User: The target is transcription antitermination protein NusB from Gammaproteobacteria: MPAKQSFSPKARRAARQRVLQALYQWQLTGQAIEIIESQFLVEMNEIGSPFSDEEQDINQADIPYFKRLLNGISQQTIQLEQMFIRFLDRDITVLDPIELAILRIGSYELIYCPDVPFKVAINEAVELAKKFGAEQSHKYVNGILDKLAQHKQPKSLDRSPKSLDRSPKSFARSKKSVLTMKANK

The starting nanobody, numbered sequentially, is: EVQLVESGGGLVQPGGSLRLSCAASGVNSIDNTMGWFRQAPGKGREFVATHMSFFGISRTNYADSVKGRFTISRDNAGNSVYLQMNSLRAEDTAVYYCLFFYFMPNSGHPRKKYWGQGTQVTVSS

Computed backbone of the complex, before any changes:
């Protein structure tokens, strides 16, 4: 589905950082996501501001990717949380707001962005956590997203812990079963 | 420790103006949010306006109900935030609370919302 544009990895990384900022604003203010998106698009020169292009060159974010992530995450918030909450070691209500936002980004990419390799999605979330999270946030984020990726991965020809090719899938559990299978997406 | 001191509230007639101020002390990072929330009797605390700083880029945000009437601004050092409130209406009556929140975790303080004690704004004829 995704005819991938040739934006640089740096431009996609900048887009993820902008999404983190937008999610932070959303979590803090409760403003409608459409208002927040419009503010960020003006700043990123989406409407063609004549004097801001040069001032924003160091933040050349992939604007279509920013829009895709922000709108996708905001429309799938409950579904995303249901997917990663099973891997949390604590109540979601006590998560650091930045960790929560990073988990939303990483889980959205893992689940809804088939053009993004799962290793890239996890690495980018870990890098956000290293830059913006607390000292150990990146390890926490990595553990959660790694388990989520194993849960949905298609099967592999080698004996890696990757999942099956049919439903989102199989996970590194010692011989015990995972929770009852539910059709969650 | 972050401490916030609000001032500028008071009684004003409909159509009047007030300017709220909030000074933050104990801050040590430029990447933060300051702003204003308000709480009317019997209601929850609602967003009014924020000035957010991210990586040297700043942004102001307003609730729809105050857009065009209120203007948030911040001093050059970033330690004080102001709310110019024009064309005040009865529904603007509330206790106004200053907010501070660190975006970056390197401040030595917990990353949480810090609130002032509030300043009363009353719009009555």
């Amino acid at each position: 589905m995704p005819a991938k544009q040739s934006f640089s990895p740096k431009a996609r990384r900048a887009a993820r950082q902008r999404v983190l900022q937008a999610l932070y604003q959303w979590q803090l203010t409760g403003q409608a996501i459409e208002i927040i998106e419009s503010q960020f698009l003006v700043e990123m020169n989406e409407i063609g501001s004549p004097f801001s292009d040069e001032e924003q060159d160091i933040n050349q974010a992939d604007i279509p990717y920013f829009k895709r992530l922000l709108n996708g995450i905001s429309q799938q918030t409950i579904q995303l949380e249901q997917m990663f909450i099973r891997f949390l070691d604590r109540d979601i209500t006590v998560l650091d707001p930045i960790e929560l936002a990073i988990l939303r980004i990483g889980s959205y990419e893992l689940i809804y962005c088939p053009d993004v390799p799962f290793k890239v999605a996890i690495n980018e979330a870990v890098e956000l956590a290293k830059k913006f999270g607390a000292e150990q946030s990146h390890k926490y984020v990595n553990g959660i997203l790694d388990k989520l990726a194993q849960h949905k991965q298609p099967k592999s020809l080698d004996r890696s812990p990757k999942s099956l090719d049919r439903s989102p899938k199989s996970f590194a559990r010692s011989k015990k079963s995972v929770l009852t299978m539910k059709a969650n997406k | 420790e972050v401490q916030l001191v609000e001032s500028g509230g008071g009684l004003v007639q409909p159509g009047g103006s007030l300017r709220l101020s909030c000074a933050a002390s104990g801050v040590n990072s430029i990447d933060n949010t300051m702003g204003w929330f308000r709480q009317a009797p019997g209601k929850g605390r609602e967003f009014v306006a924020t000035h957010m700083s991210f990586f040297g880029i700043s942004r102001t945000n307003y609730a729809d109900s105050v857009k065009g009437r209120f203007t948030i601004s911040r001093d050059n050092a970033g330690n004080s935030v102001y709310l110019q409130m024009n064309s005040l209406r009865a529904e603007d009556t509330a206790v106004y609370y200053c907010l501070f929140f660190y975006f970056m975790p390197n401040s030595g303080h917990p990353r949480k919302k810090y609130w002032g004690q509030g300043t009363q704004v009353t719009v009555s004829s």

Advisor: All structures and binding outcomes here are computed predictions, not measurements.

User: Determine whether predicted binding rises after I57L/F101V.

Advisor: No, it falls. In the starting binder, CDR3's F101 rests against target Y24 and P97, while CDR2's I57 only grazes target R18 and E43. The variant has no reliable pose, so the cause is unclear. The start remains the incumbent.

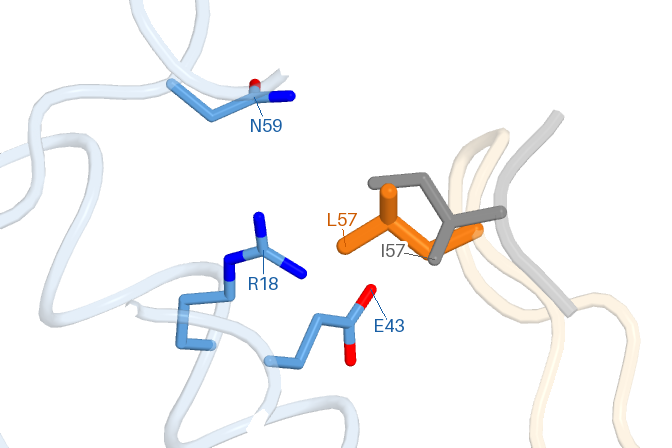
I57L near target R18 and E43, with old side chains gray, new ones orange and target residues blue. Each close-up shows one of several predicted models, with close polar atoms joined by dashes; the text counts only contacts that most of the models share.

User: Claim: the M52V/F55L/F101Y/P105F variant and the incumbent are predicted to bind about equally. True or false?

Advisor: False; the variant is predicted to bind far worse. All the replaced residues touch the target: M52 at Q25 and L28, F55 at Q21, K131 and F132, F101 at Y24 and P97, and P105 at F132 and G133. Reshaping so much nonpolar surface may spoil the fit, though no dependable pose emerges.

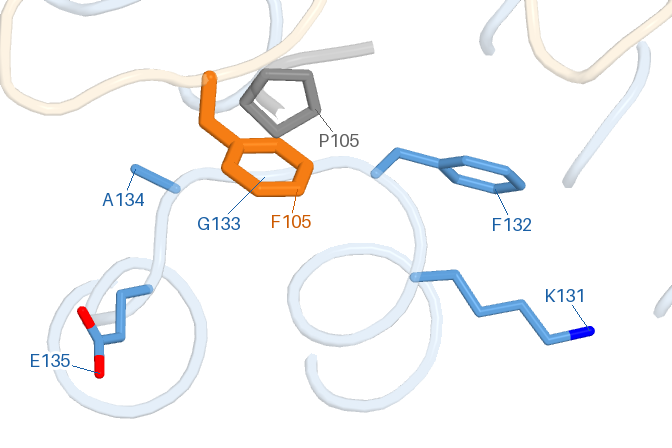
P105F beside target residues K131 through E135.

User: What is the expected affinity change for the T33A/R111E variant?

Advisor: A large decrease, with no trustworthy pose. Alanine cannot make the hydrogen bond from CDR1's T33 to target Y24. Binder R111 forms a salt bridge with target D96, which glutamate would probably repel. Either substitution could be responsible.

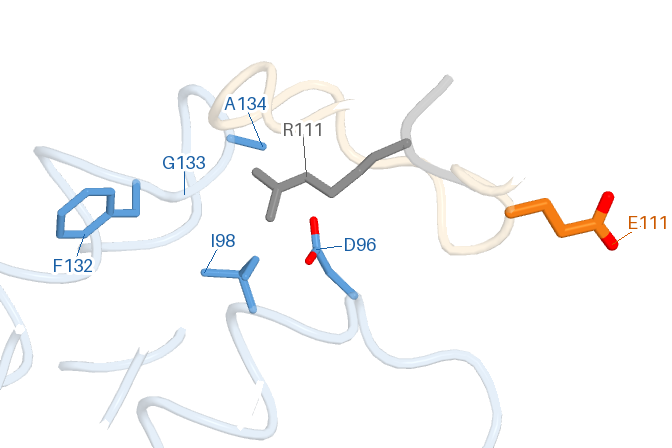
R111E near target D96, I98 and F132.

User: Does predicted binding rise after F55L/R111S?

Advisor: No, it falls sharply, and the pose is uncertain. Serine is too short and neutral to reproduce R111's salt bridge to target D96 or, probably, its hydrogen bond to the F132 backbone. Leucine also removes the binder's ring beside target F132.

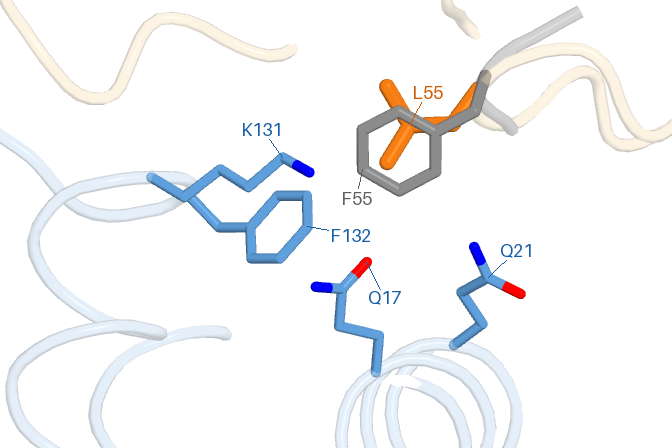
F55L near target Q21, K131 and F132.

User: True or false: P110R/R111H leaves predicted binding about the same.

Advisor: False; it improves, and this variant becomes the incumbent. Binder P110 has no lasting contact, whereas R110 forms a salt bridge with target E99, despite lying against the like-charged R90. H111 trades the old salt bridge for hydrogen bonds to target D96 and touches G133 and A134. The pose shifts, bringing binder F54 onto target I98 and binder I57 onto Q21 and F40. The new polar pairings plausibly compensate for the old one.

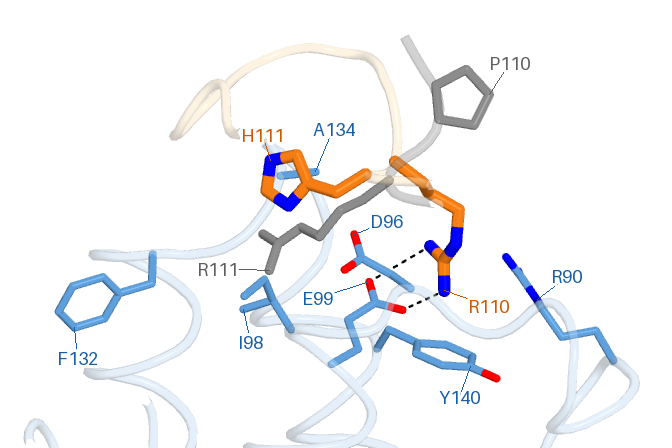
P110R/R111H among target R90, D96, E99 and A134.

User: What affinity change is expected for F55L/S107L?

Advisor: A large decrease, without a credible pose. Binder F55 lies on target F132 and hydrogen-bonds through its backbone to Q21; CDR3's S107 pairs backbone to backbone with target E135. Leucine could keep both backbone bonds in principle, so the contacts leave this unexplained.

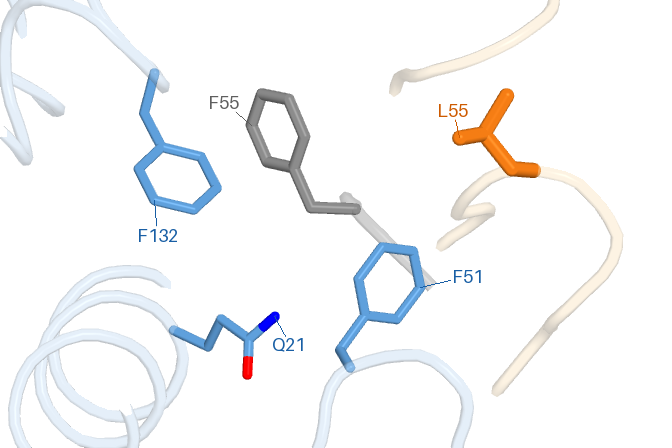
F55L near target Q21, F51 and F132.

User: Determine whether predicted binding rises after M52L/I57L/H111R/K113D.

Advisor: No, it drops steeply, and no pose is reliable. The substitutions disturb M52 on target Y24 and Q25, I57 on Q21 and F40, and H111's bonds to D96. They also reverse the charge of binder K113, next to target L28. Arginine serves at 111 in the starting design, but may fit less well beside R110.

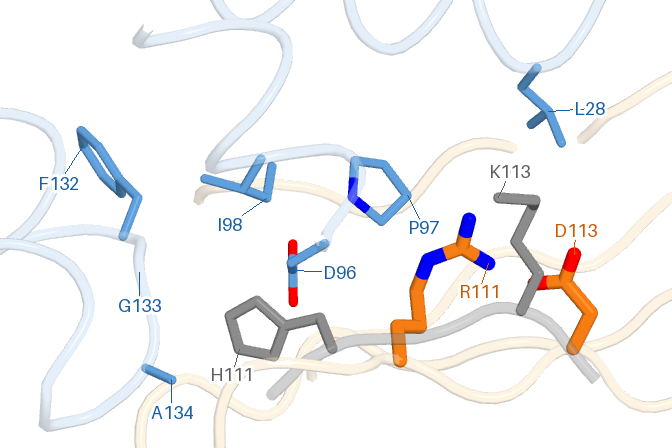
H111R/K113D near target L28, D96 and P97.

User: Claim: T33D/F54L/F55L/Y102P and the incumbent have about equal predicted affinity. True or false?

Advisor: False; the variant is predicted to bind better and becomes the incumbent. Binder D33 keeps the hydrogen bond to target Y24. L54 gives up F54's packing on target Q21, Y24 and I98, but in the shifted pose L55 covers Y24 and I98 as well as F132. Position 102 has no steady contact before or after. F55L also appears in earlier losing variants, so its value probably depends on its neighbors.

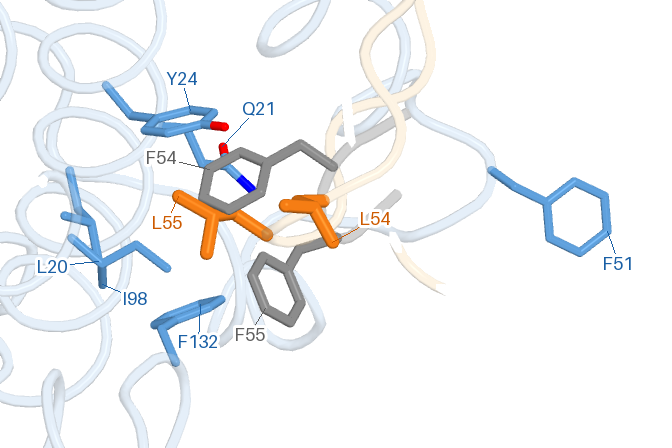
F54L/F55L beside target Q21, Y24, I98 and F132.

User: What is the expected affinity change for L55Y/F101W/P105V/R110Q?

Advisor: A large decrease. Binder Y55 touches target F132 and G133 but loses leucine's hold on Q21, Y24 and I98. W101 moves from Y24 and I98 toward target Q27 and L28, Q110 loses the E99 salt bridge, and position 105 stays peripheral. The larger rings may push the binder off the hydrophobic patch, though the lost charge could matter too.

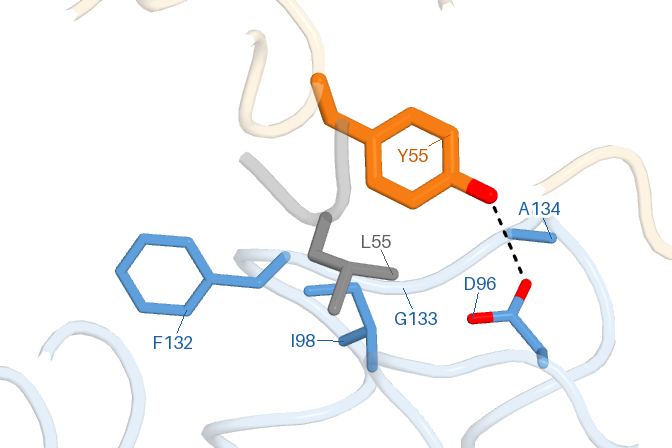
L55Y near target I98, F132 and G133.

User: Does predicted binding rise after I57T/F103Y/P105M/K113R?

Advisor: No, it falls. Binder Y103 adds a hydrogen bond to the target G133 backbone, but T57 loses isoleucine's contact with Q21, and M105 finds no steady partner. Binder 113 moves from target P97 to L28. The added bond apparently cannot offset the other changes.

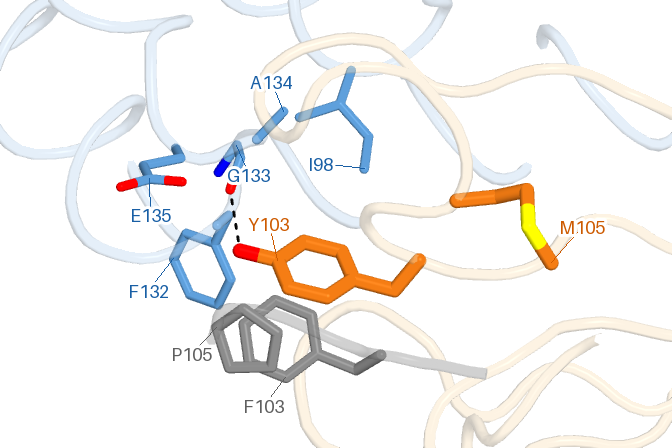
F103Y/P105M beside target G133, A134 and E135.

User: True or false: I57L/H109G and the incumbent are predicted to bind about equally.

Advisor: True, about equally, so the incumbent stays. Binder L57 keeps target Q21 and adds F40, and binder R59 gains a hydrogen bond to Q39. CDR3 position 109 only brushes target A134 either way. Extra contacts need not improve a prediction.

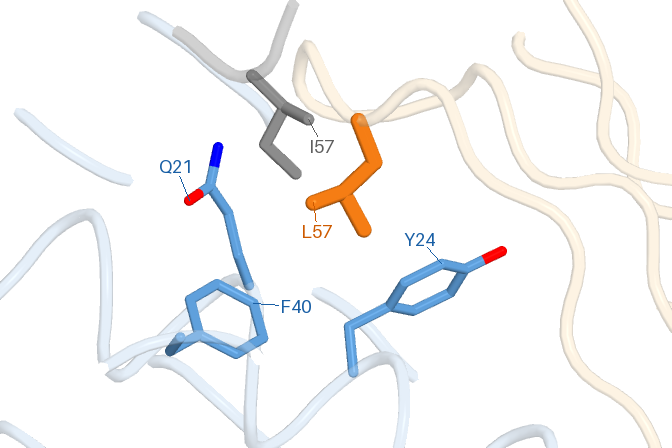
I57L near target Q21, Y24 and F40.

User: What affinity change is expected for R59I/L99I/F101Y/R110Y?

Advisor: A large decrease, with no convincing pose. CDR2's R59 hydrogen-bonds to target Q25, lies along F40 and pairs with E43; isoleucine can make neither polar interaction. Y110 cannot keep the salt bridge to target E99. These losses are plausible causes, but binder L99 on target L28 and binder F101 on Y24, P97 and I98 change too.

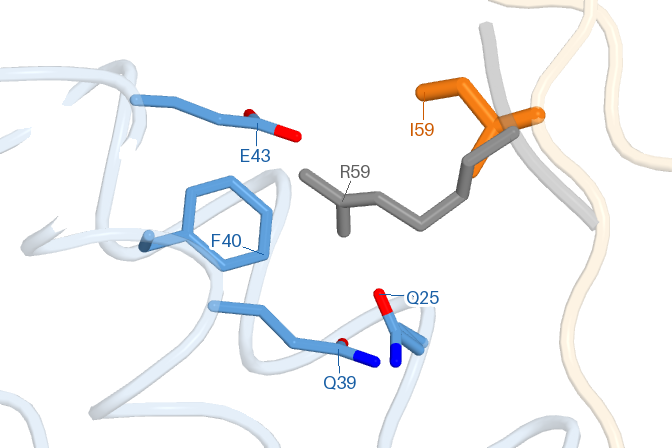
R59I near target Q25, F40 and E43.

User: Determine whether predicted binding rises after F101V/H109G.

Advisor: Yes, it rises, and this variant becomes the incumbent. Binder F101 lies on target Y24, P97 and I98, whereas V101 only skims Y24 and L28; position 109 stays marginal. The pose shifts, and binder R110 now occupies the patch the ring leaves. L54 reaches target F132, L55 trades Q21, Y24 and I98 for K131, and P105 pairs with the E135 backbone. Valine may make room for this arrangement, but F101V accompanies a loss earlier and H109G a tie, so context seems to matter.

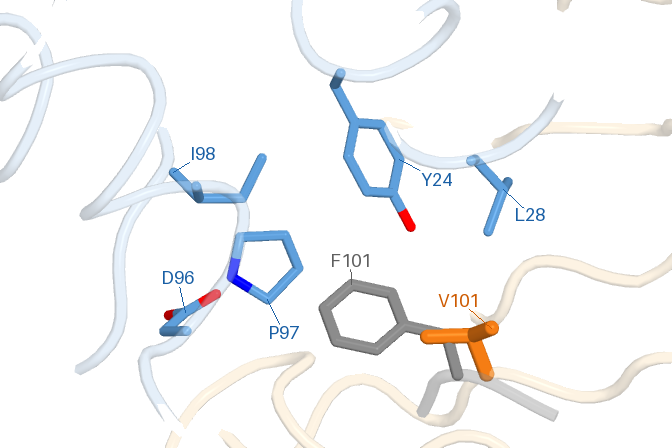
F101V near target Y24, L28, P97 and I98.

User: Claim: D33G/F103W/G108A/H111Y leaves predicted binding about unchanged. True or false?

Advisor: False; it is far worse, with no settled pose. Glycine removes binder D33's hydrogen bond to target Y24, and tryptophan may crowd G133 and A134, where F103 fits. Binder G108 and H111 make only glancing contact around target D96. No single cause stands out.

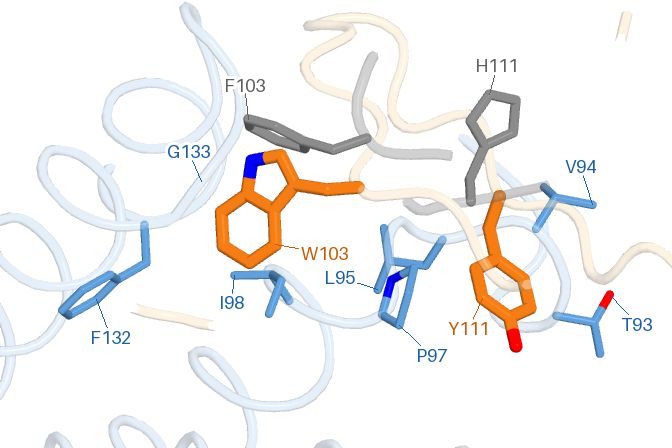
F103W/H111Y near target P97, I98, F132 and G133.

User: What is the expected affinity change for L55V/S58Q/N106D/G108H?

Advisor: A large decrease. Binder V55 sits on target Q21, Y24 and I98 instead of K131 and F132. Positions 58, 106 and 108 touch little before or after. Binder L54, F103 and P105 lose contacts with target F132, G133 and E135, respectively, so releasing this stretch may explain the drop.

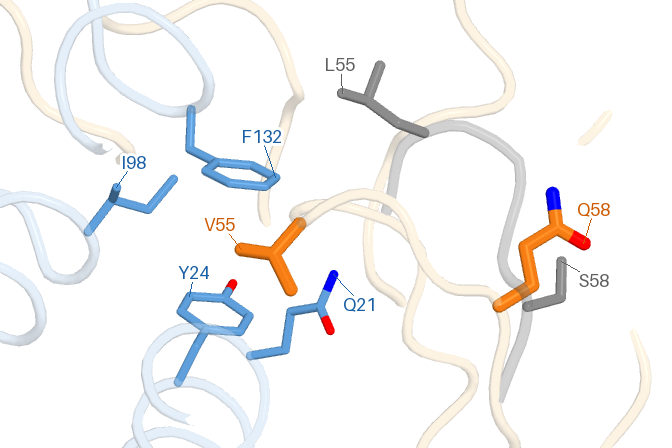
L55V/S58Q with target Q21, Y24, I98 and F132.

User: Does predicted binding rise after L99H/G109K?

Advisor: No, it falls substantially. Binder H99 still touches target L28, but its polar ring probably suits that nonpolar side chain less than leucine does. K109, like glycine, only grazes target A134. The pose shifts, taking binder L54 off target F132 and L55 off K131.

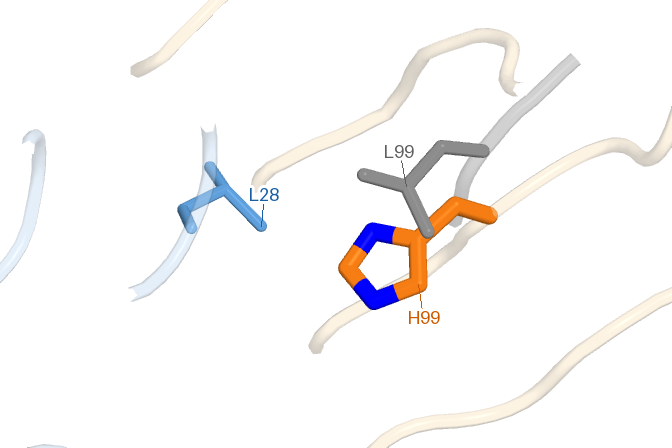
L99H beside target L28.

User: True or false: G108N/R110S and the incumbent have about equal predicted affinity.

Advisor: False; the variant is predicted to bind worse. Binder R110 stretches over target Y24, P97 and I98, with a backbone hydrogen bond to D96. Serine merely brushes D96, and N108 has no steady contact. The pose shifts, and binder L54 and L55 again leave target F132 and K131. Losing arginine's long side chain is the likelier cause, though it is not isolated.

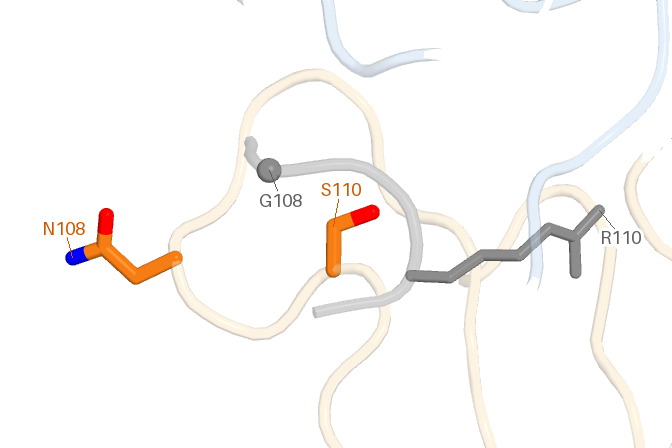
The binder's G108N/R110S substitutions.

User: Which design is best overall, and what does this target want?

Advisor: The best carries T33D/F54L/F55L/F101V/Y102P/H109G/P110R/R111H. It has a confident modelled interface and is predicted to bind far better than the start: EVQLVESGGGLVQPGGSLRLSCAASGVNSIDNDMGWFRQAPGKGREFVATHMSLLGISRTNYADSVKGRFTISRDNAGNSVYLQMNSLRAEDTAVYYCLFVPFMPNSGGRHKKYWGQGTQVTVSS

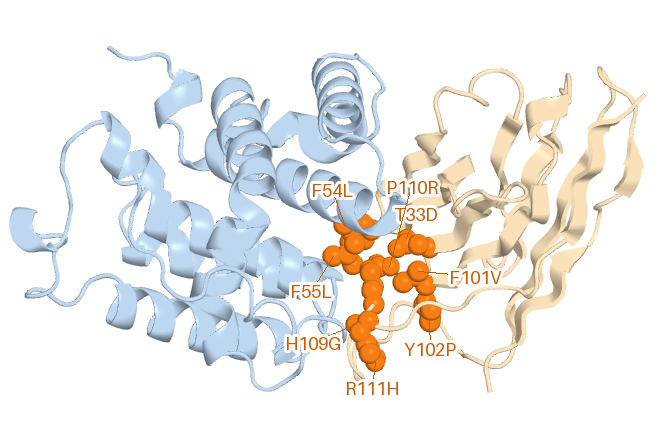
The final complex, with the target pale blue, the binder pale orange and changed side chains as orange spheres.

The predictions favor covering the target's hydrophobic surface around Y24, L28, P97, I98 and F132. On the binder, that means M52 and L99 against L28, leucines at 54 and 55 against F132, and a long R110 across Y24, P97 and I98, with a small V101 apparently leaving it room.

Polar contacts frame this surface. The predictions favor a hydrogen-bonding side chain at binder 33 for target Y24, R59 for target Q25 and E43, and framework N61 and Y62 for target Q25 and Q31. Binder F103 and P105 hold the target's G133 to E135 loop.

They disfavor variants that strip the side chain from binder 33, remove arginine at 59 or 110, put histidine at 99, enlarge the ring at 101 or release target K131 and F132 from the final pose. Every variant combines substitutions, so these preferences are inferences that depend on the surrounding sequence.